The target is a CinA family protein from a Rhodospirillales bacterium.

Target sequence: MAALAADLVVAAQALLETCRAAGNPTIATAESCTGGLIAAAITAIPGSSKWYDRSFVVYANKAKIDMLGVPKDLLKTEGAVSEACAIAMAEGVLAKSPVEAAVAVTGIAGPDGGSPERPVGLVHMAAIRRGRPARHERHIFPGDRDQVRHATVLVALDLLGRAIRE

Starting minibinder sequence: SISDEQARSLLPRIRILLRLVKRFADRLTEAELKEFADRAREFRRFEKSSRNRRLRRKFERAFNGLMRVISRAIEKIRQ

In silico complex, binder last:
């Protein structure tokens, strides 16, 4: 966390500067496999409360349904680690909070839980700004559980920044 | 060794980090910026070899070399 935290801290600084330059939109996050690390990176920046509103840590499928309104049928047919689920999670953040932009991540950090179709390291993420289509990315990050989680946070912060600018 | 898809997923990470260093470049010395630029140029020579199994090890070495320089720069920027 400490050495890898440096790049996450700088990425969070860049995200908040992007918010300032874009007229101060507010942001929130939804996390599954990262367990709150995106929120930790953002809140490490002094003054982050000007833009950062909240995070939803929704590890269990029932939590995705209850807290973010992810459709139960979507989880049954597409699974939690899917494009559809990442987008539904991000849309859920916008429905359940007053923020202008959100990012959501869901993935398989390992070492267990992978399959040939959904290998360990698979992460879906989506960022959305109100009134715009969601931006989705699919990655298979190499490395162990900590490395997959770290890469997810880094890319999610960047994806959210892009959704705000673009 | 990593898979083709895993290698491709390294590219977004390094591109993000390169942008972060450039964005906060005024926190670095000219010597640090030169080392960063030299290593980034070296990595760009091998960037497309992430899709070539025969050149995969050269890609990984270039990636790791750039990551070491990036890590030092990022620590300086955080301070």
């Amino acid at each position: 966390m400490a050495a890898l935290a440096a790049d996450l801290v700088v990425a969070a600084q860049a995200l908040l500067e992007t918010c300032r330059a874009a007229g101060n939109p507010t942001i929130a996050t939804a996390e599954s496999c990262t367990g709150g690390l995106i929120a930790a990176a953002i809140t490490a920046i002094p003054g982050s409360s000007k833009w950062y509103d909240r995070s939803f840590v929704v590890y269990a499928n029932k939590a995705k349904i209850d807290m973010l309104g992810v459709p139960k049928d979507l989880l049954k047919t597409e699974g939690a680690v899917s494009e559809a689920c990442a987008i539904a999670m991000a849309e859920g953040v916008l429905a359940k909070s007053p923020v202008e932009a959100a990012v959501a991540v869901t993935g398989i950090a390992g070492p267990d839980g992978g399959s040939p179709e959904r290998p360990v390291g698979l992460v879906h993420m989506a960022a959305i700004r109100r009134g715009r289509p969601a931006r989705h990315e699919r990655h298979i990050f190499p490395g162990d559980r900590d490395q997959v989680r770290h890469a997810t946070v880094l890319v999610a912060l960047d994806l959210l920044g892009r959704a705000i600018r673009e | 060794s990593i898979s083709d898809e895993q290698a491709r997923s390294l590219l977004p990470r390094i591109r993000i980090l390169l942008r972060l260093v450039k964005r906060f470049a005024d926190r670095l010395t000219e010597a640090e910026l030169k080392e960063f630029a030299d290593r980034a140029r070296e990595f760009r020579r091998f960037e497309k070899s992430s899709r070539n199994r025969r050149l995969r090890r050269k890609f990984e070495r270039a990636f790791n070399g750039l990551m070491r320089v990036i890590s030092r720069a990022i620590e300086k920027i955080r301070q």

All structures here are computed, and every statement about binding rests on a prediction rather than a measurement.

## Trial 1: p.Leu10Lys

Leu10, in the binder's first helix, rests against target Pro142. Replacing it with lysine is predicted to be helpful, and the variant becomes the baseline. Lys10 has no lasting partner, but binder Arg13 gains a salt bridge to target Asp7, while binder Glu5 loses one to target Arg138. Any benefit is probably indirect.

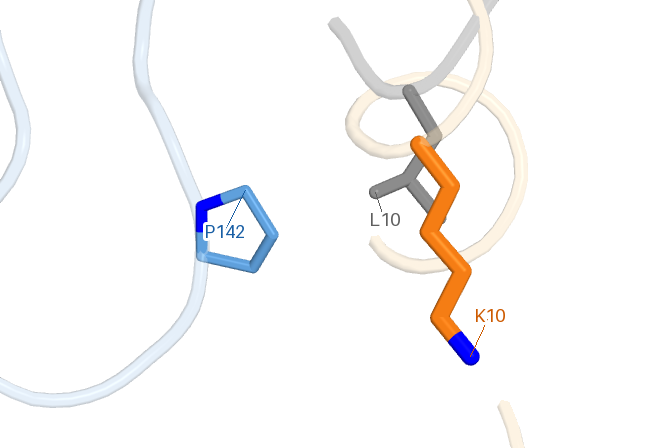
p.Leu10Lys near target Pro142, with the old side chain gray, the new one orange and target residues blue. These views use one predicted model apiece and draw its polar contacts as dashes; the text goes by what most predictions agree on, which may be fewer bonds.

## Trial 2: p.Glu35Gln

Binder Glu35, in the second helix, makes no consistent contact with the target. The substitution is predicted to be helpful and is carried forward. Gln35 touches target Ala6 and hydrogen-bonds to its backbone. The binder also moves, restoring its Glu5 salt bridge and bringing its Ile2 against target Pro119, so the gain may owe more to repositioning than to the amide itself.

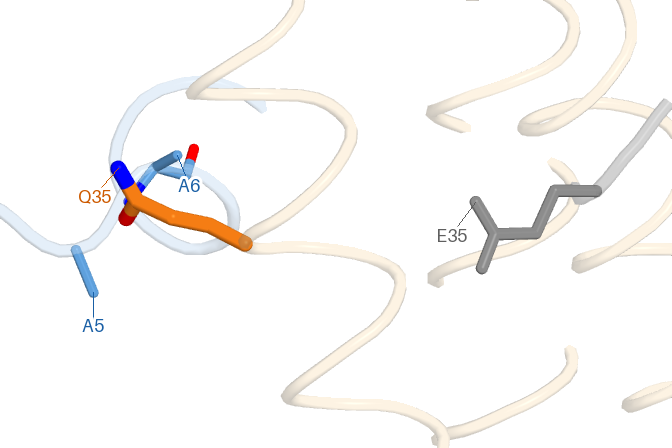
p.Glu35Gln beside target Ala5 and Ala6, with the old binder overlaid on the new pose.

## Trial 3: p.Arg19Ile

Arg19, in the binder's first helix, forms a salt bridge with target Asp158. Isoleucine here is predicted to be very harmful. The binder is displaced, Ile19 meets target Phe141, and the Glu5 salt bridge also breaks. The charge pair with Asp158 probably helps hold the helix in register.

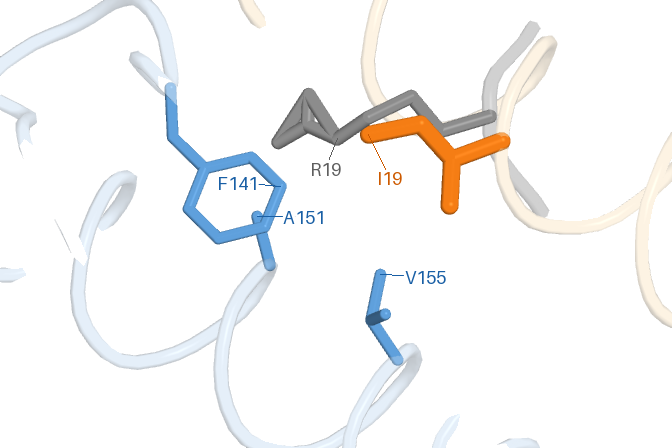
p.Arg19Ile with target Phe141, Ala151 and Val155, the old binder overlaid on the new pose.

## Trial 4: p.Glu5Ser + p.Phe46Leu

Binder Glu5 pairs with target Arg138 and touches Ile140, while Phe46, in the second helix, covers target Pro142 and Gly143. Together the substitutions are predicted to be severely harmful. Neither new residue holds a contact, and the binder docks differently. The lost charge, the lost ring or both could be responsible.

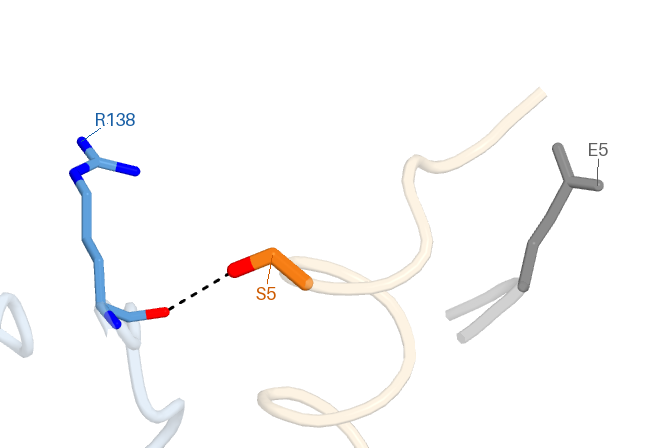
p.Glu5Ser near target Arg138, with the old binder overlaid on the new pose.

## Trial 5: p.Arg39Gln + p.Glu42Val

On the binder's second helix, Arg39 forms a salt bridge with target Asp7 and a hydrogen bond with His150, and Glu42 hydrogen-bonds to target Gln147. The combination is predicted to be strongly harmful. Both positions disengage and the binder slides. These polar links probably help anchor the second helix, although their separate contributions are unresolved.

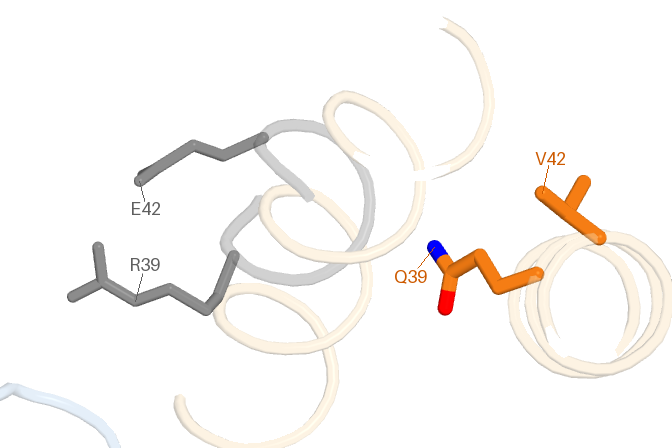
p.Arg39Gln + p.Glu42Val, with the old binder overlaid on the new pose and no target residue near enough to draw.

## Trial 6: p.Glu5Ile

This trial alters only binder Glu5, the partner of target Arg138 and Ile140. The change is predicted to be very harmful. Ile5 merely grazes Arg138, and neighbouring binder residues Ile2 and Gln6 lose contacts as the binder moves. Like serine, isoleucine cannot form a salt bridge, which suggests that this pose depends on the acidic group.

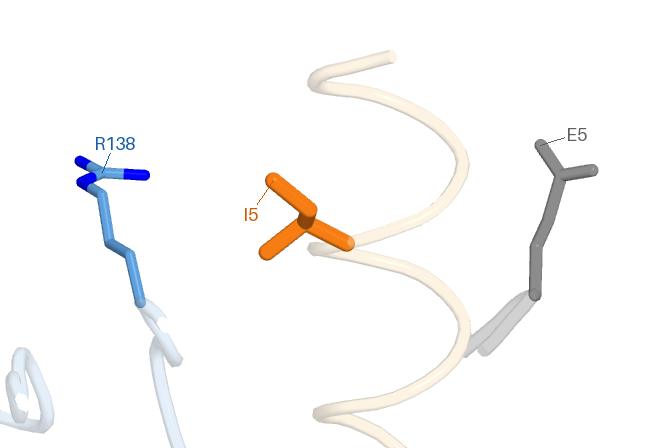
p.Glu5Ile beside target Arg138, with the old binder overlaid on the new pose.

## Trial 7: p.Ile16Thr

Ile16, midway along the binder's first helix, lies against target Leu154, Val155 and Asp158. Threonine is predicted to be highly harmful. It keeps Leu154 and Asp158 but loses Val155, and binder Arg13 separates from target Leu154 and Val155. A smaller, polar side chain probably covers this largely hydrophobic patch poorly.

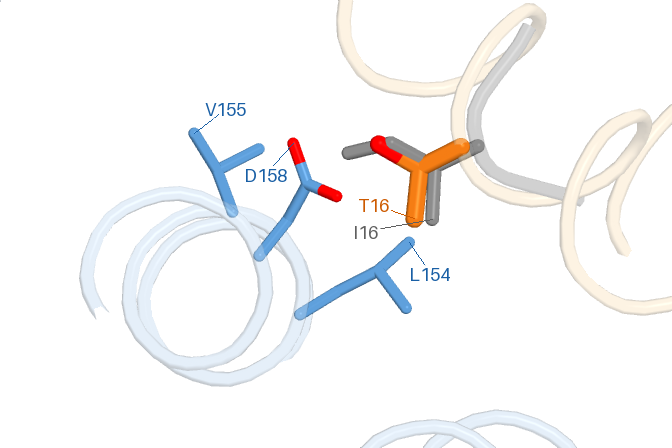
p.Ile16Thr with target Leu154, Val155 and Asp158.

## Trial 8: p.Leu17Phe

Leu17, the next binder residue, touches target Asp7 and Leu154. Phenylalanine is predicted to be harmless but brings no gain, so the baseline stands. Phe17 keeps both partners, although binder Ser9 and Phe36 give up some contacts. The site appears to have room for a larger hydrophobic residue.

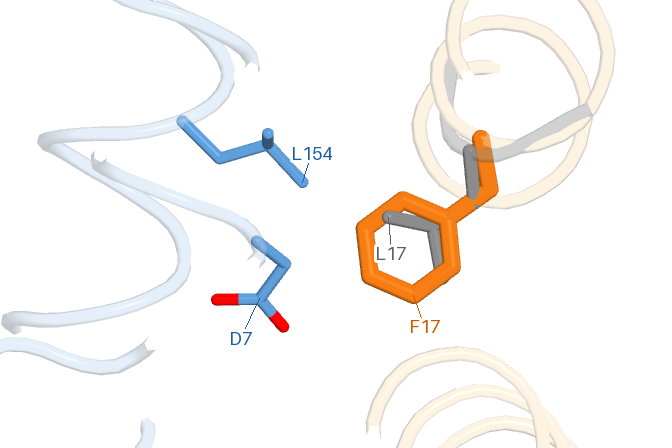
p.Leu17Phe with target Asp7 and Leu154.

## Trial 9: p.Gln6Phe

Near the start of the binder's first helix, Gln6 sits against target Ile140 and Pro142. An aromatic replacement is predicted to be severely harmful. The binder adopts another pose, in which Phe6 has no regular partner. The ring may be too bulky or too nonpolar for this position.

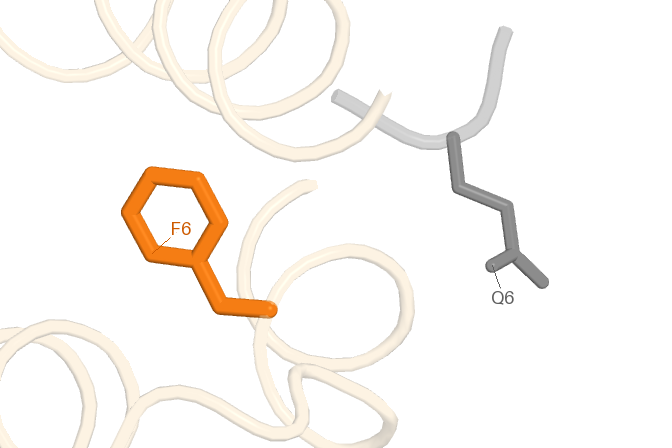
p.Gln6Phe, with the old binder overlaid on the new pose and no target residue near enough to draw.

## Trial 10: p.Gln6Leu

Binder Gln6, in contact with target Ile140 and Pro142, now becomes leucine. This too is predicted to be very harmful. Leu6 stays off the target, and the binder again docks differently. Because leucine is close to glutamine in size, lost polarity is a likelier common cause than bulk, though the contacts show no hydrogen bond to confirm it.

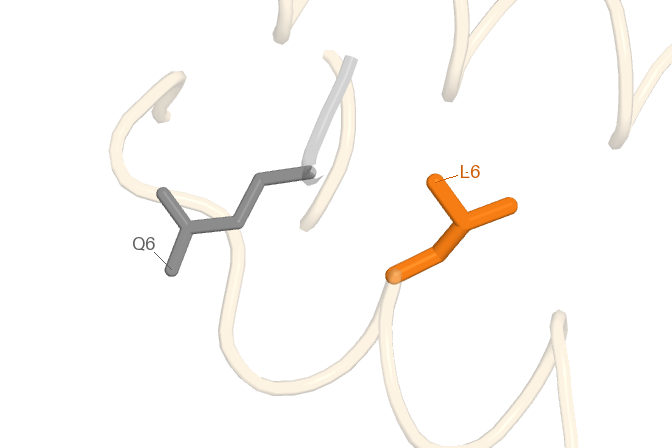
p.Gln6Leu, with the old binder overlaid on the new pose and no target residue near enough to draw.

## Trial 11: p.Leu28Tyr

Leu28, in the loop after the binder's first helix, just brushes target Val10. Tyrosine is predicted to be strongly harmful. Tyr28 meets target Pro142, Gly143 and Gln147 in a different binding arrangement. The larger side chain may disturb the turn between the helices, and its new contacts evidently do not compensate.

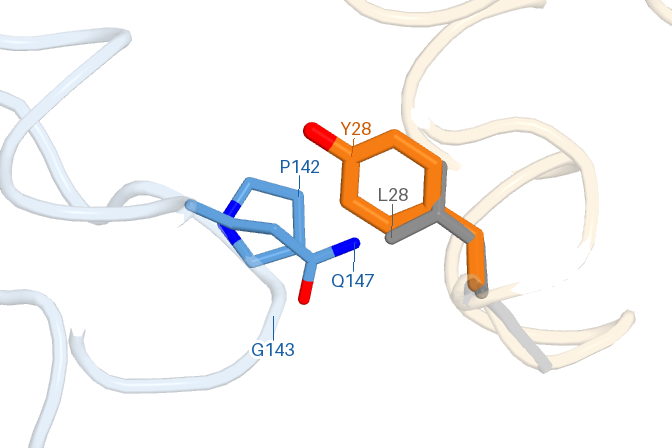
p.Leu28Tyr with target Pro142, Gly143 and Gln147, the old binder overlaid on the new pose.

## Trial 12: p.Arg13Leu + p.Phe46Met

Binder Arg13 lies across target Phe141, Ala151, Leu154 and Val155, and binder Phe46 covers target Pro142 and Gly143. The pair is predicted to be helpful and enters the baseline. Leu13 retains Phe141 and Ala151, Met46 touches Pro142 and Gln147, and binder Lys10 and Glu47 also reach Pro142. Leucine may suit the nonpolar patch better than a charged residue, and flexible methionine may fit the target loop, but neither can be credited alone.

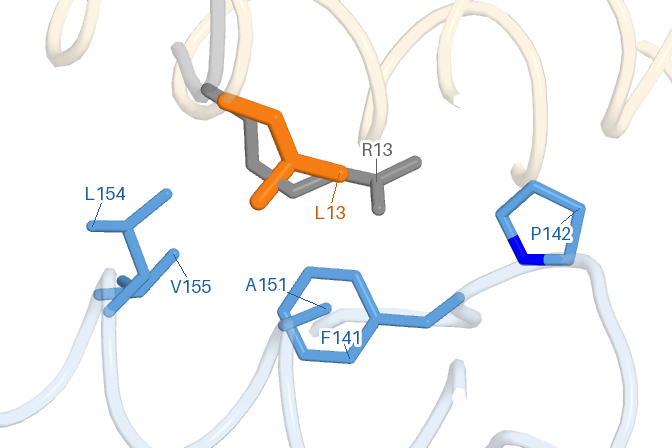
p.Arg13Leu with target Phe141, Pro142, Ala151, Leu154 and Val155.

## Trial 13: p.Phe24Tyr

Phe24, late in the binder's first helix, lies along target Val10, Gln13, Ala14 and Glu17. Adding a hydroxyl is predicted to be harmless, with no advantage over the baseline. Tyr24 hydrogen-bonds to Glu17 but loses Gln13. The shared ring probably supplies most of what this position contributes.

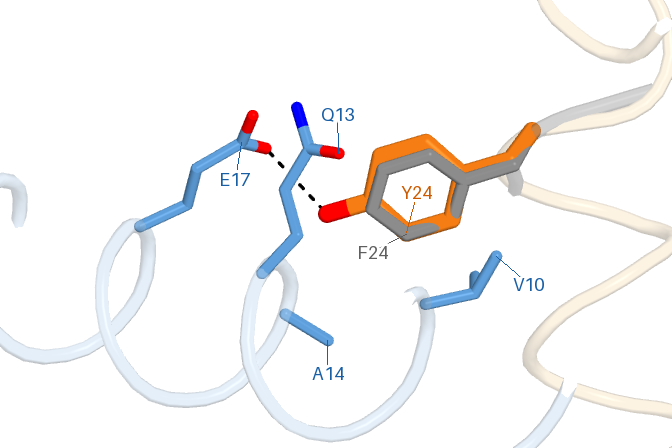
p.Phe24Tyr with target Val10, Gln13, Ala14 and Glu17.

## Trial 14: p.Arg27Phe

Arg27 ends the binder's first helix and forms a salt bridge with target Glu17. Its replacement is predicted to be harmless, and the baseline is retained. Phe27 finds no stable partner, and binder Arg23 also loses its bridge to Glu17. These charge pairs seem dispensable, perhaps because they lie at the rim, where water competes for them.

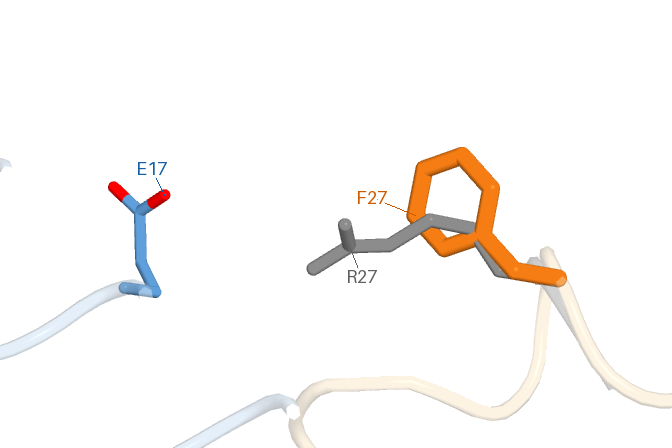
p.Arg27Phe near target Glu17.

## Trial 15: p.Gln35Glu

Binder Gln35 touches target Ala6 and hydrogen-bonds to its backbone. Restoring the original glutamate is predicted to be harmless, and Gln35 stays in the baseline. Glu35 now makes the same contacts, so the benefit in trial 2 appears to depend on context rather than on a need for glutamine.

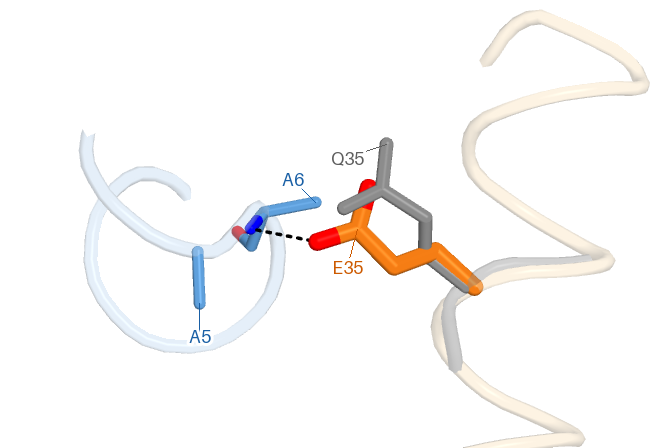
p.Gln35Glu beside target Ala5 and Ala6.

## Trial 16: p.Ile2Leu

At the binder's amino terminus, Ile2 leans on target Pro119. Leucine is predicted to be harmless, leaving the baseline unchanged. Leu2 keeps Pro119 and adds target Ile140, while binder Ser9 loses its hydrogen bond to target His139. Either aliphatic shape seems adequate here.

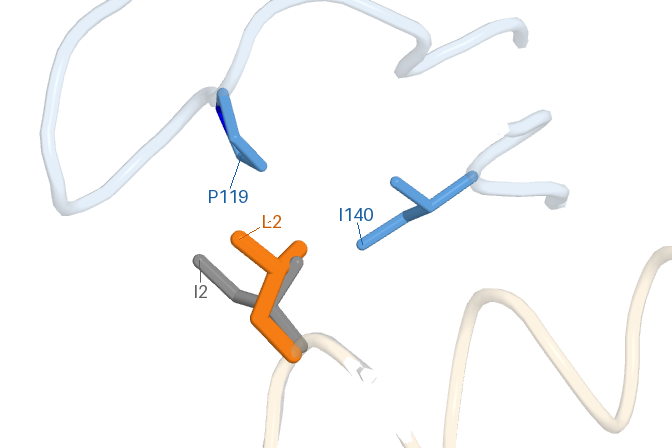
p.Ile2Leu with target Pro119 and Ile140.

## Trial 17: p.Leu20Ile + p.Glu42Ser

Binder Leu20, in the first helix, contacts target Val10 and Ala11, and binder Glu42 hydrogen-bonds to target Gln147. The two substitutions are predicted to be harmless, without improving on the baseline. Ile20 keeps both partners and Ser42 preserves the hydrogen bond, which valine lacked in trial 5. Position 42 apparently needs no charge for this role.

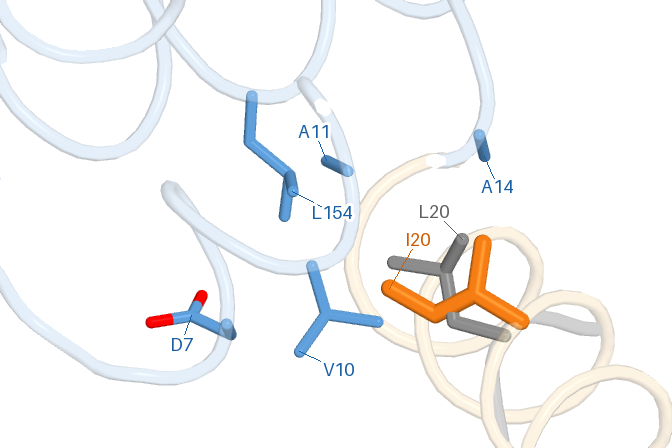
p.Leu20Ile with target Asp7, Val10, Ala11, Ala14 and Leu154.

## Trial 18: p.Leu13Val + p.Glu47Leu

Binder Leu13 rests on target Phe141 and Ala151, while Glu47, in the loop after the second helix, touches target Pro142. This combination is predicted to be harmful and is not kept. Val13 only skims the hydrophobic patch, and Leu47 leaves the target. Valine may be too short, but the change at position 47 could also contribute.

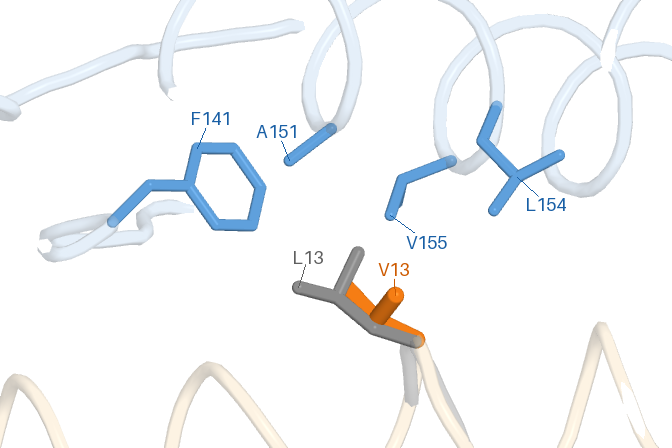
p.Leu13Val with target Phe141, Ala151, Leu154 and Val155.

## The resulting design

The best design comes from trial 12 and carries p.Leu10Lys + p.Arg13Leu + p.Glu35Gln + p.Phe46Met. Its predicted binding is far better than that of the starting design, and its interface is modelled with confidence.

Final minibinder sequence: SISDEQARSKLPLIRILLRLVKRFADRLTEAELKQFADRAREFRRMEKSSRNRRLRRKFERAFNGLMRVISRAIEKIRQ

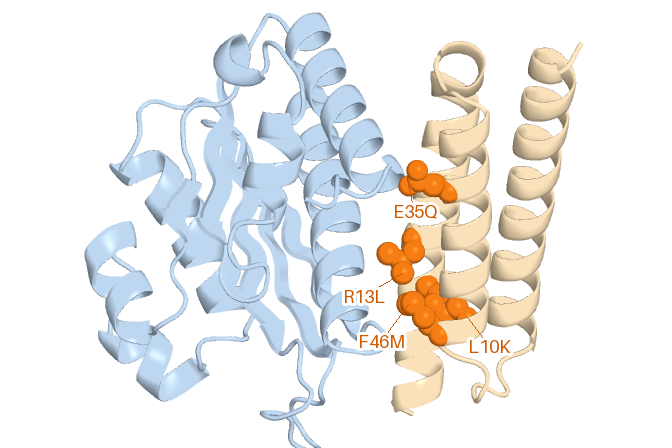
The final complex, with the target pale blue, the binder pale orange and side chains that differ from the start as orange spheres.

## What the predictions favor

The predictions favor a hydrophobic centre on the binder's first helix. Ile16 covers target Leu154 and Val155, with Leu13 against target Phe141 and Ala151. Binder positions 17, 20 and 24 extend the surface toward target Val10, Ala11 and Ala14, and accept similar hydrophobic or aromatic residues.

Around this centre, the predictions favor binder Glu5 opposite target Arg138, binder Arg19 opposite target Asp158, and glutamine at position 6. On the second helix, evidence from paired substitutions supports Arg39 facing target Asp7 and His150, a hydrogen-bonding residue at 42 for target Gln147, and methionine at 46 beside target Pro142. Position 35 accepts glutamine or glutamate, and salt bridges to target Glu17 appear optional.

The changes to avoid are hydrophobic replacements at binder positions 5, 6 and 19, a small polar residue at 16, tyrosine at 28 and, less certainly, a shorter side chain at 13.